# Fitting an antibody Fv to a Rho-binding antiterminator

This site on the Rho-binding antiterminator of a Gammaproteobacteria bacterium mixes two kinds of chemistry. A helix exposes leucines beside charged side chains, with more charges on neighbouring strands, so a binder must cover greasy surface without leaving polar groups buried and unpaired.

Target sequence: MTTDYHPIGCDQHSVLELLALRQVPVEVQAITDDGAPSTCSGRVSDLLTRGGAEYLVVRDAGGQTTSIRLDRLVTISRRDGDVLWRRESVV

Starting Fv: VH: QVQLQQSGPRLVRPSQTLSLTCAISGDSKSNVSIVESWIRQSPSRGLEWLGRTLLQNTWKNYYAVSVKSRITVNPDTSRNQFTLQLNSVTPEDTALYYCARTETLEDTGEENTYWGQGTLVTVSS VL: QSALTQPASVSGSPGQSITISCTGTSSDPRLLLFVSWYQQHPDKAPKVLLYDVSKRPSGVSSRFSGSKSGNTASLTISGLQAEDQADYHCSSDLTIDRLVFGGGTKLTVL

Backbone model:
């Protein structure tokens, strides 16, 4: 299923760069291609570009990575619940 | 333990290039992410971050807006060092310059930052 | 003008607890996401006491703790000792190419 990628704003992107820089342990709330909620836990390890879209890479305790398209992110929090990033409401 | 030793000139004339080297010694832990930074300190401006270099897929450099047009930070892994070059200096660049290296363990996220001893650089005729 | 404000000085007696504040000068929510604290003795390089608001690097005493609430981050030193007399700085990463420091706080141990 092909979906259009919509880049996020520069201020939003800058926080994701800091999360990767510091390898922050996070709980990520996102949506799937079908619009359903999904969750993922781990350390932010990278931002990468692939196929015209950009992805947040999260590495879990077992070393497995999950790549989440940036326009699918909803919230990113520290494990104590401190919200570090939240998707902006864009029309 | 990682140790940082700075070297470079203590007196630089206006309009010249300030060049400092930060040599890294000791044993780094494996599986760390590395950020190498330069910070300066003056009585009038306090601590001031100048820039950082880090390796993700490629080496990336980020510089403070105030110096962005004049600064280069270079990693030199073959010599186990990194450098600062600041072009076109003025007396306002007089400061105590520090290098720093932050290692973040990829399995725990623990950060450790190591600092050089500092180099007082005077920019004067 | 720094984006982070610290008191110029604080004082305390040995054995007491003291707190040093670091307050954002704007309501930008990014100002306090990635706060670090540094101790600097005279003529020495700064030393990181805390990163990510409250995390201690290896080798830093548990007497140092950090927190944030609203627009203010705090460094607390418990069991104050004479060797704690130093300058204390806060910093925050605002963007990948912008890290800011507070103006510093001189701690005097009486």
């Amino acid at each position: 299923m092909t979906t259009d990628y919509h880049p996020i704003g520069c201020d939003q992107h800058s926080v994701l760069e800091l999360l990767a820089l510091r390898q922050v342990p996070v709980e990520v709330q996102a949506i799937t291609d079908d619009g359903a909620p999904s969750t993922c836990s781990g350390r932010v390890s990278d931002l990468l570009t692939r196929g015209g879209a950009e992805y947040l890479v999260v590495r879990d305790a077992g070393g497995q990575t999950t790549s989440i398209r940036l326009d699918r992110l909803v919230t990113i929090s520290r494990r104590d619940g401190d919200v570090l990033w939240r998707r902006e409401s864009v029309v | 333990q990682v140790q940082l030793q700075q070297s470079g000139p203590r007196l630089v004339r206006p309009s010249q290039t300030l060049s400092l080297t930060c040599a890294i010694s000791g044993d780094s832990k494996s599986n760390v992410s590395i950020v190498e930074s330069w910070i300066r300190q003056s009585p009038s401006r306090g601590l001031e971050w100048l820039g950082r270099t880090l390796l993700q897929n490629t080496w990336k450099n980020y510089y403070a807006v105030s110096v962005k047009s004049r600064i280069t930070v270079n990693p030199d892994t073959s010599r186990n060092q990194f450098t600062l070059q600041l072009n076109s200096v003025t007396p306002e660049d007089t400061a105590l310059y520090y290098c720093a290296r932050t290692e973040t363990l990829e399995d725990t996220g623990e950060e450790n930052t190591y600092w050089g001893q500092g180099t007082l650089v005077t920019v004067s005729s | 003008q720094s984006a982070l404000t610290q008191p110029a000085s604080v004082s305390g007696s040995p054995g007491q607890s003291i707190t040093i504040s670091c307050t954002g000068t704007s309501s930008d929510p990014r100002l306090l996401l990635f706060v670090s604290w540094y101790q600097q003795h005279p003529d020495k390089a700064p030393k990181v006491l805390l990163y990510d608001v409250s995390k201690r690097p290896s080798g830093v005493s548990s007497r140092f703790s950090g927190s944030k609430s609203g627009n203010t981050a705090s460094l607390t030193i418990s069991g104050l000792q004479a060797e704690d007399q130093a300058d204390y700085h806060c910093s925050s990463d605002l963007t990948i190419d912008r890290l800011v420091f507070g103006g510093g706080t001189k701690l005097t141990v009486l």

All complexes here are modelled, and the binding outcomes are predicted from them, not measured. Numbering is sequential along each chain. Binder residues are marked VH or VL, and unmarked residues belong to the target. Each candidate is made from and compared with the current lead, initially the starting Fv.

## VH T104I

Q: What does the swap VH T104I do in CDR-H3?

A: It is predicted to be beneficial and is carried forward. Threonine only grazes Arg22, whereas isoleucine rests against Leu21 on the target helix. Covering that leucine with a nonpolar side chain plausibly explains the gain.

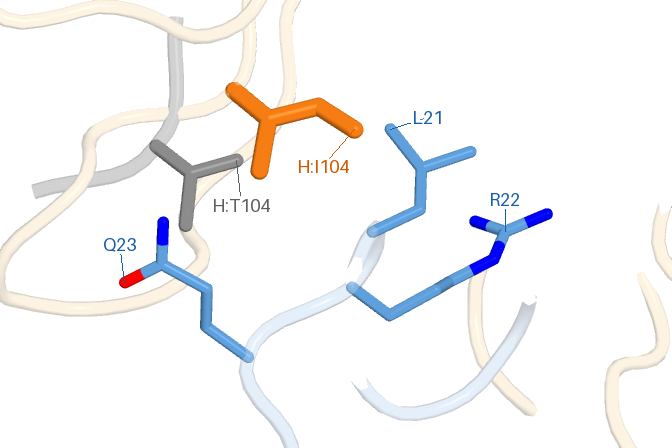
VH T104I, with the old side chain in gray, the new one in orange, and target Leu21, Arg22 and Gln23 in blue. These views use one predicted model apiece and draw its polar contacts as dashes; the text counts only contacts that most of the models share.

## VH S33E with VL R30N/L33F/I96V

Q: How does a candidate combining VH S33E and VL R30N/L33F/I96V fare?

A: The predicted effect is neutral, so the current lead stays. VH Glu33 meets Leu21 and hydrogen-bonds to Gln23, while VL Phe33 spreads beyond Leu84 to Asp82 and Val83. However, VL Asn30 lacks arginine's salt bridge to Asp11, and the shorter VL Val96 no longer reaches Leu21. Gains and losses may cancel.

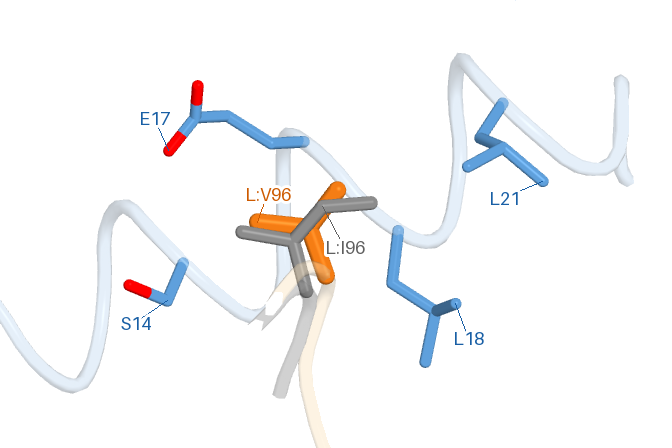
VL I96V beside target Ser14, Glu17, Leu18 and Leu21.

## VH S33L

Q: What happens with VH S33L in CDR-H1?

A: The swap is predicted to be neutral and is not kept. Leucine lies against Leu21 and Gln23, which serine only brushes, but extra nonpolar contact from this position seems to add little.

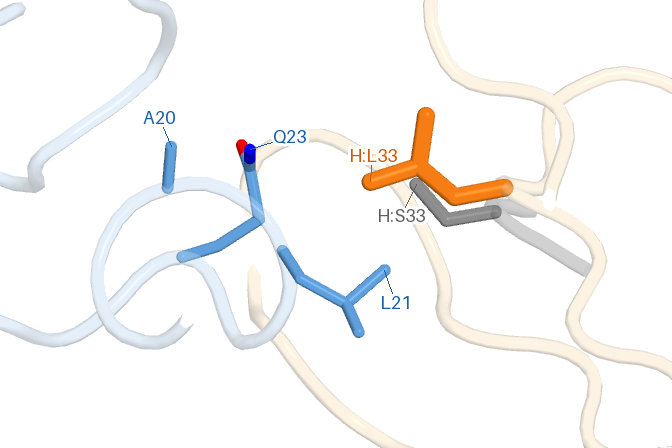
VH S33L near target Ala20, Leu21 and Gln23.

## VH S33N

Q: What about VH S33N at the same position?

A: This candidate is predicted to bind more tightly and becomes the current lead. Asparagine replaces serine's glancing contact with a hydrogen bond to the Leu21 backbone. VH Gln56 also gains contact with Ala20 and a bond to the Ser45 backbone, and VH Ile104 reaches Arg22. A short amide may suit this backbone in a way that leucine, whose side chain cannot hydrogen-bond, does not.

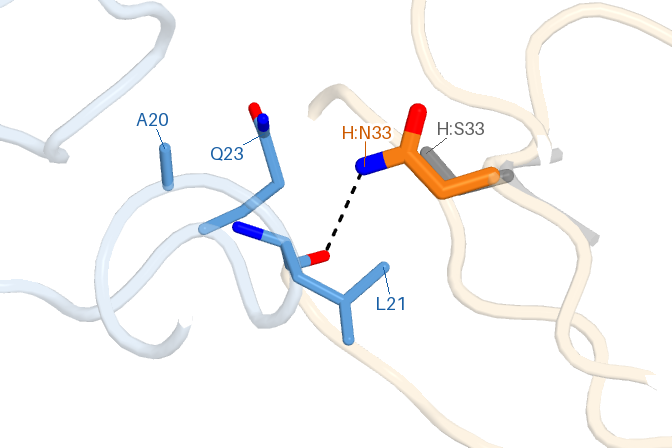
VH S33N near target Ala20, Leu21 and Gln23.

## VL R30G

Q: How does VL R30G in CDR-L1 affect binding?

A: By the model, the candidate is about as likely to bind, and arginine stays. Glycine gives up the salt bridge to Asp11 and the contact with Val15, suggesting that neither contributes much.

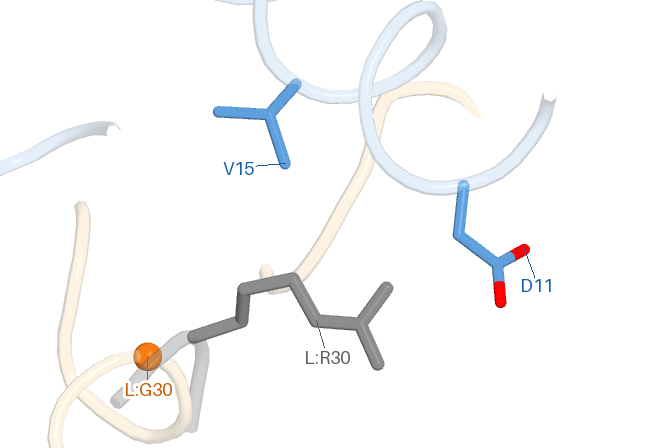
VL R30G with target Asp11 and Val15.

## VH L54V/E106I with VL L33K/T95S

Q: What comes of joining VH L54V/E106I to VL L33K/T95S?

A: The predicted effect is positive, and all four swaps enter the current lead. VH Val54 keeps leucine's contact with Leu21, and VH Ile106 settles against Gln23, which glutamate hardly reaches. VL Lys33 retains the main-chain bond to Arg78 and the contact with Leu84, adding a hydrogen bond to the Leu84 backbone. VL Ser95 touches Val15 as well as Ser14. Broader coverage around the helix may help, but no single swap can take the credit.

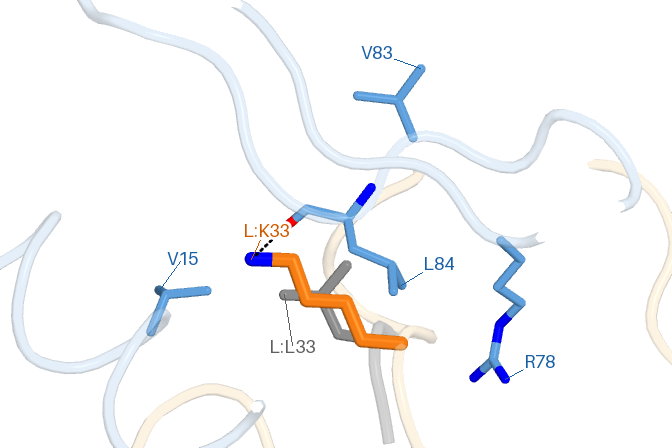
VL L33K among target Val15, Arg78, Val83 and Leu84.

## VH V35S/Q56Y/D107S with VL K55Y

Q: Where does VH V35S/Q56Y/D107S plus VL K55Y rank?

A: It is predicted to be neutral and is set aside. VH Ser35 largely lets go of Leu21, and VH Ser107 loses aspartate's links to Arg43 and Arg59. VH Tyr56 trades bonds to the target backbone for one to Glu17 and contact with Leu21, while VH Asn33 and VH Asn57 gain backbone partners, perhaps offsetting the losses. VL position 55 makes no lasting contact either way.

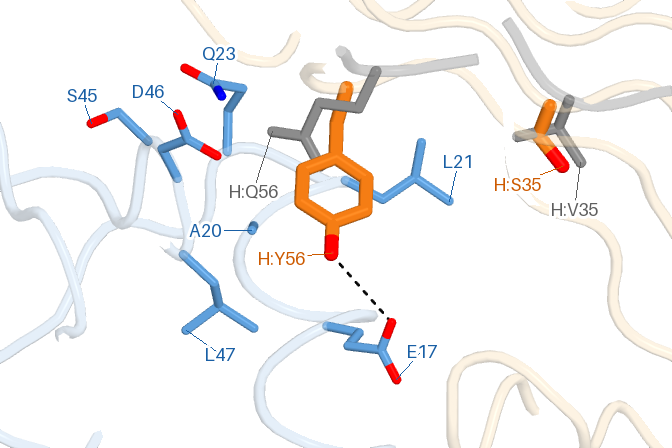
VH V35S/Q56Y with target Glu17, Ala20, Leu21, Ser45 and neighbours.

## VH V35A

Q: What does VH V35A do by itself?

A: Predicted binding is essentially unchanged, and valine stays. Alanine only skims Leu21, against which valine sits, so this CDR-H1 contact appears dispensable. A new bond from VH Asn33 to the Ala20 backbone may compensate.

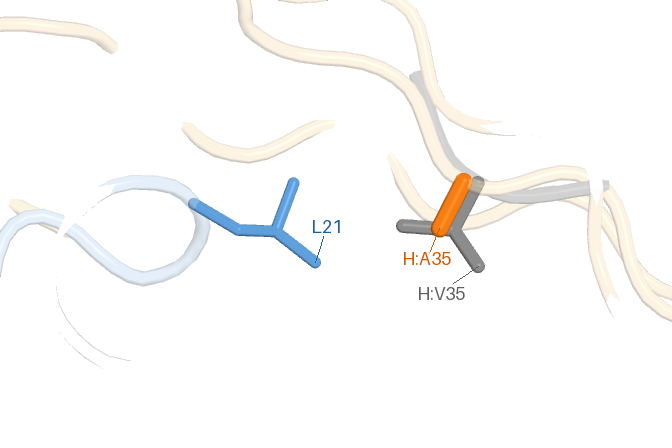
VH V35A beside target Leu21.

## VH Q56I

Q: How does VH Q56I in CDR-H2 compare?

A: Its predicted effect is neutral, leaving the current lead in place. Isoleucine forfeits glutamine's bonds to the Ala20 and Ser45 backbones but covers Leu21 along with Ala20, and VH Asn33 picks up the Ala20 backbone. Polar and nonpolar contacts seem exchangeable here.

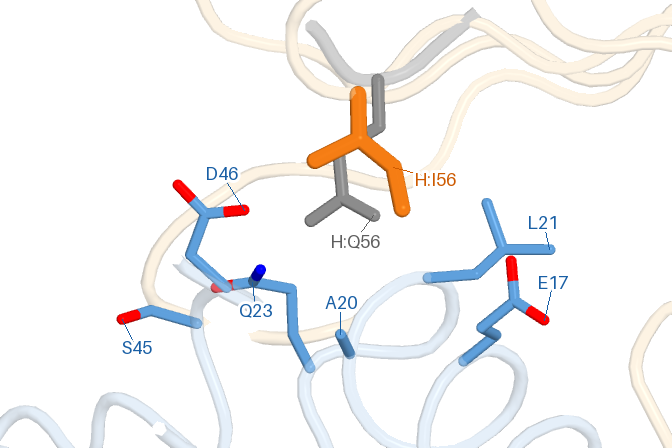
VH Q56I with target Ala20, Leu21, Ser45 and neighbours.

## VH V54E

Q: What follows from VH V54E, also in CDR-H2?

A: The candidate is predicted to bind more weakly, so valine stays. Both side chains lie against Leu21, so the contacts alone do not explain the drop. A likely cause is the cost of stripping water from a carboxylate beside a greasy residue, which neither valine nor the earlier leucine has to pay.

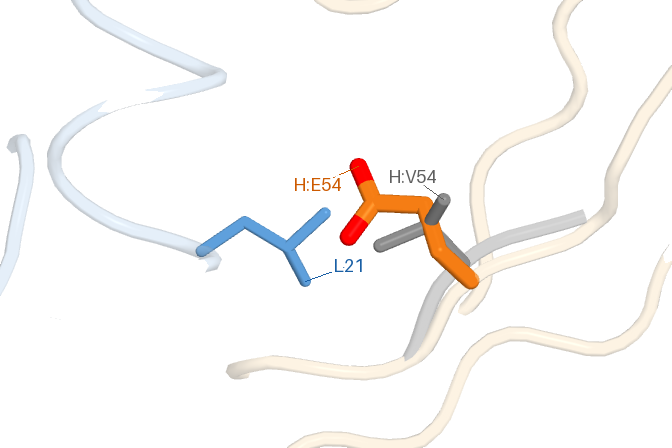
VH V54E beside target Leu21.

## VH D107Q

Q: What is the effect of VH D107Q in CDR-H3?

A: It is predicted to be neutral and is not adopted. The salt bridge to Arg59 disappears, while the main-chain bond to Arg43 persists and another forms with Gln23. Negative charge seems optional here.

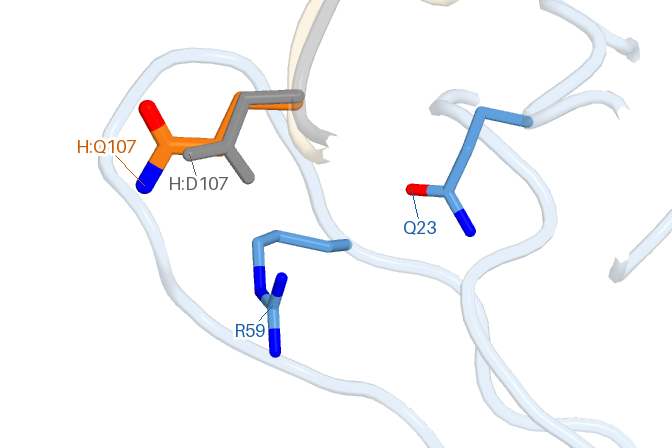
VH D107Q with target Gln23 and Arg59.

## VH T108I

Q: And VH T108I, one residue along?

A: This candidate is no more or less likely to bind, by the model, and threonine stays. Either residue bonds to Arg43 through the main chain, which probably makes the side chain unimportant.

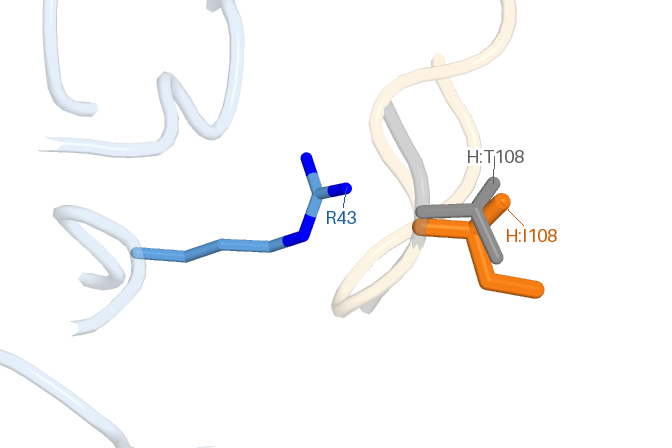
VH T108I next to target Arg43.

## VL D97Y

Q: How does VL D97Y fare in CDR-L3?

A: The predicted effect is neutral, and the swap is dropped. Tyrosine leans on Ser14, which aspartate scarcely meets, and VL Ile96 regains contact with Leu18. These added contacts bring no evident advantage.

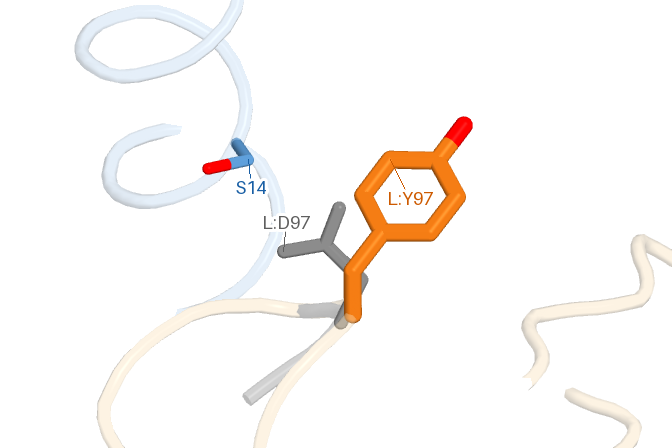
VL D97Y next to target Ser14.

## VH N33G/N57Y with VL F34Y/D93I

Q: What happens when VH N33G/N57Y accompanies VL F34Y/D93I?

A: The combination is predicted to be strongly deleterious, and the current lead stands. VH Gly33 loses the bond to the Leu21 backbone, and VH Tyr57 the bond to Asp46. VL Tyr34 keeps Leu18 and Arg22 but loses phenylalanine's contacts with Leu19, Val24 and Leu84. VL Ile93 cannot form aspartate's salt bridge to Arg22, although VL Asp52 gains one.

VH Val35 and VH Ile104 also slip off Leu21, and VH Gln56 no longer rests on Ala20. The fit around the helix appears to loosen broadly, though the blame cannot be assigned to one swap.

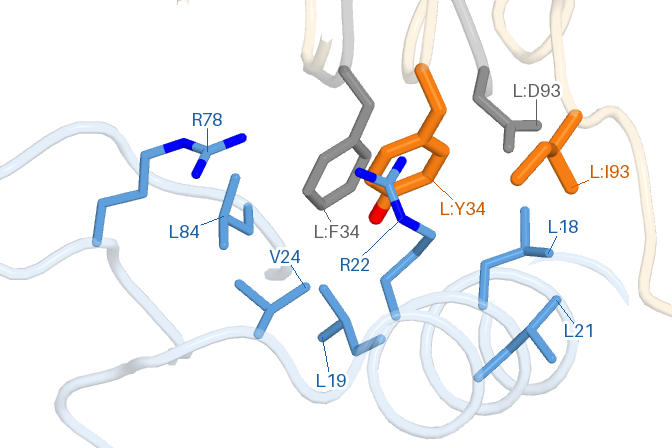
VL F34Y/D93I among target Leu18, Leu19, Arg22, Val24, Leu84 and neighbours.

## VH Q56I/T113S with VL P29I/L94I

Q: How does VH Q56I/T113S perform together with VL P29I/L94I?

A: The candidate is predicted to bind about as tightly and is not kept. VH Ile56 again exchanges backbone bonds for contact with Leu21, while VH Asn33 gains a bond to the Ala20 backbone and eases away from Leu21. VH position 113 and VL position 29 have no persistent target contact, and VL position 94 only brushes Val15 and Leu18 before and after.

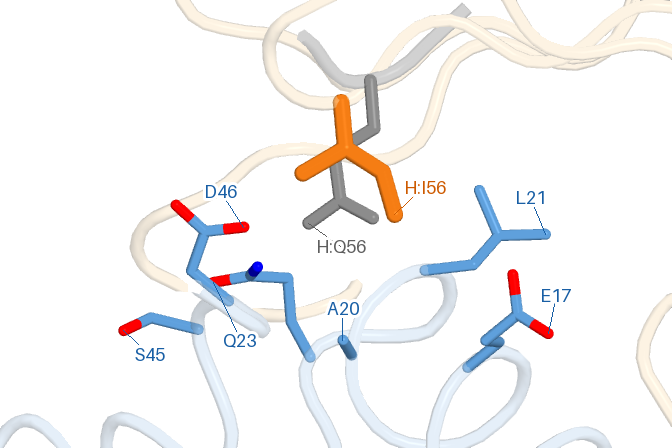
VH Q56I with target Ala20, Leu21, Ser45 and neighbours.

## The overall lead: VH S33N/L54V/T104I/E106I with VL L33K/T95S

The best design carries these six swaps. By the model, it is far more likely to bind than the starting Fv, and its interface is predicted with confidence.

Final Fv: VH: QVQLQQSGPRLVRPSQTLSLTCAISGDSKSNVNIVESWIRQSPSRGLEWLGRTVLQNTWKNYYAVSVKSRITVNPDTSRNQFTLQLNSVTPEDTALYYCARTEILIDTGEENTYWGQGTLVTVSS VL: QSALTQPASVSGSPGQSITISCTGTSSDPRLLKFVSWYQQHPDKAPKVLLYDVSKRPSGVSSRFSGSKSGNTASLTISGLQAEDQADYHCSSDLSIDRLVFGGGTKLTVL

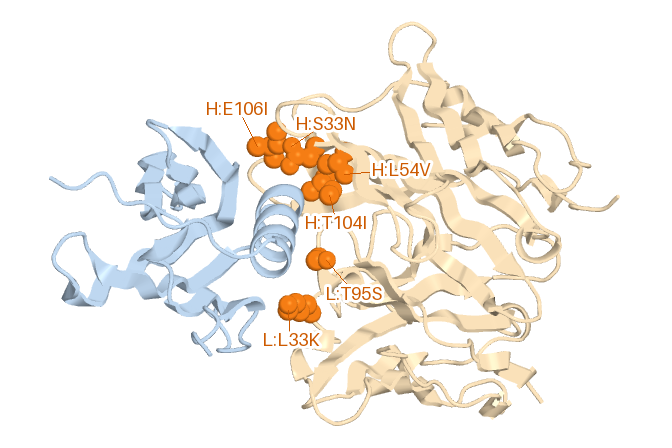
The whole final complex, with the target in pale blue, the binder in pale orange, and side chains that differ from the start as orange spheres.

## What this target wants from a binder

The predictions favor nonpolar cover for Leu21, bordered by hydrogen bonds. The clearest support is for isoleucine at VH 104, asparagine at VH 33 to engage the Leu21 backbone, and an aliphatic residue at VH 54. VH Val54, VH Ile106, VL Lys33 and VL Ser95 are favored as a group.

The modelled interface also rests on VL Phe34 among Leu18, Leu19, Val24 and Leu84, on the acidic VL Asp93 and VH Glu111 paired with Arg22, and on VH Asn57 bonded to Asp46, although no candidate tests these individually. VL 30 and 97 and VH 35, 56, 107 and 108 tolerate the swaps tried, so an extra contact or salt bridge need not improve predicted binding.

The predictions argue against placing a carboxylate at VH 54, and against simultaneously giving up the asparagines at VH 33 and 57, the phenylalanine at VL 34 and the aspartate at VL 93.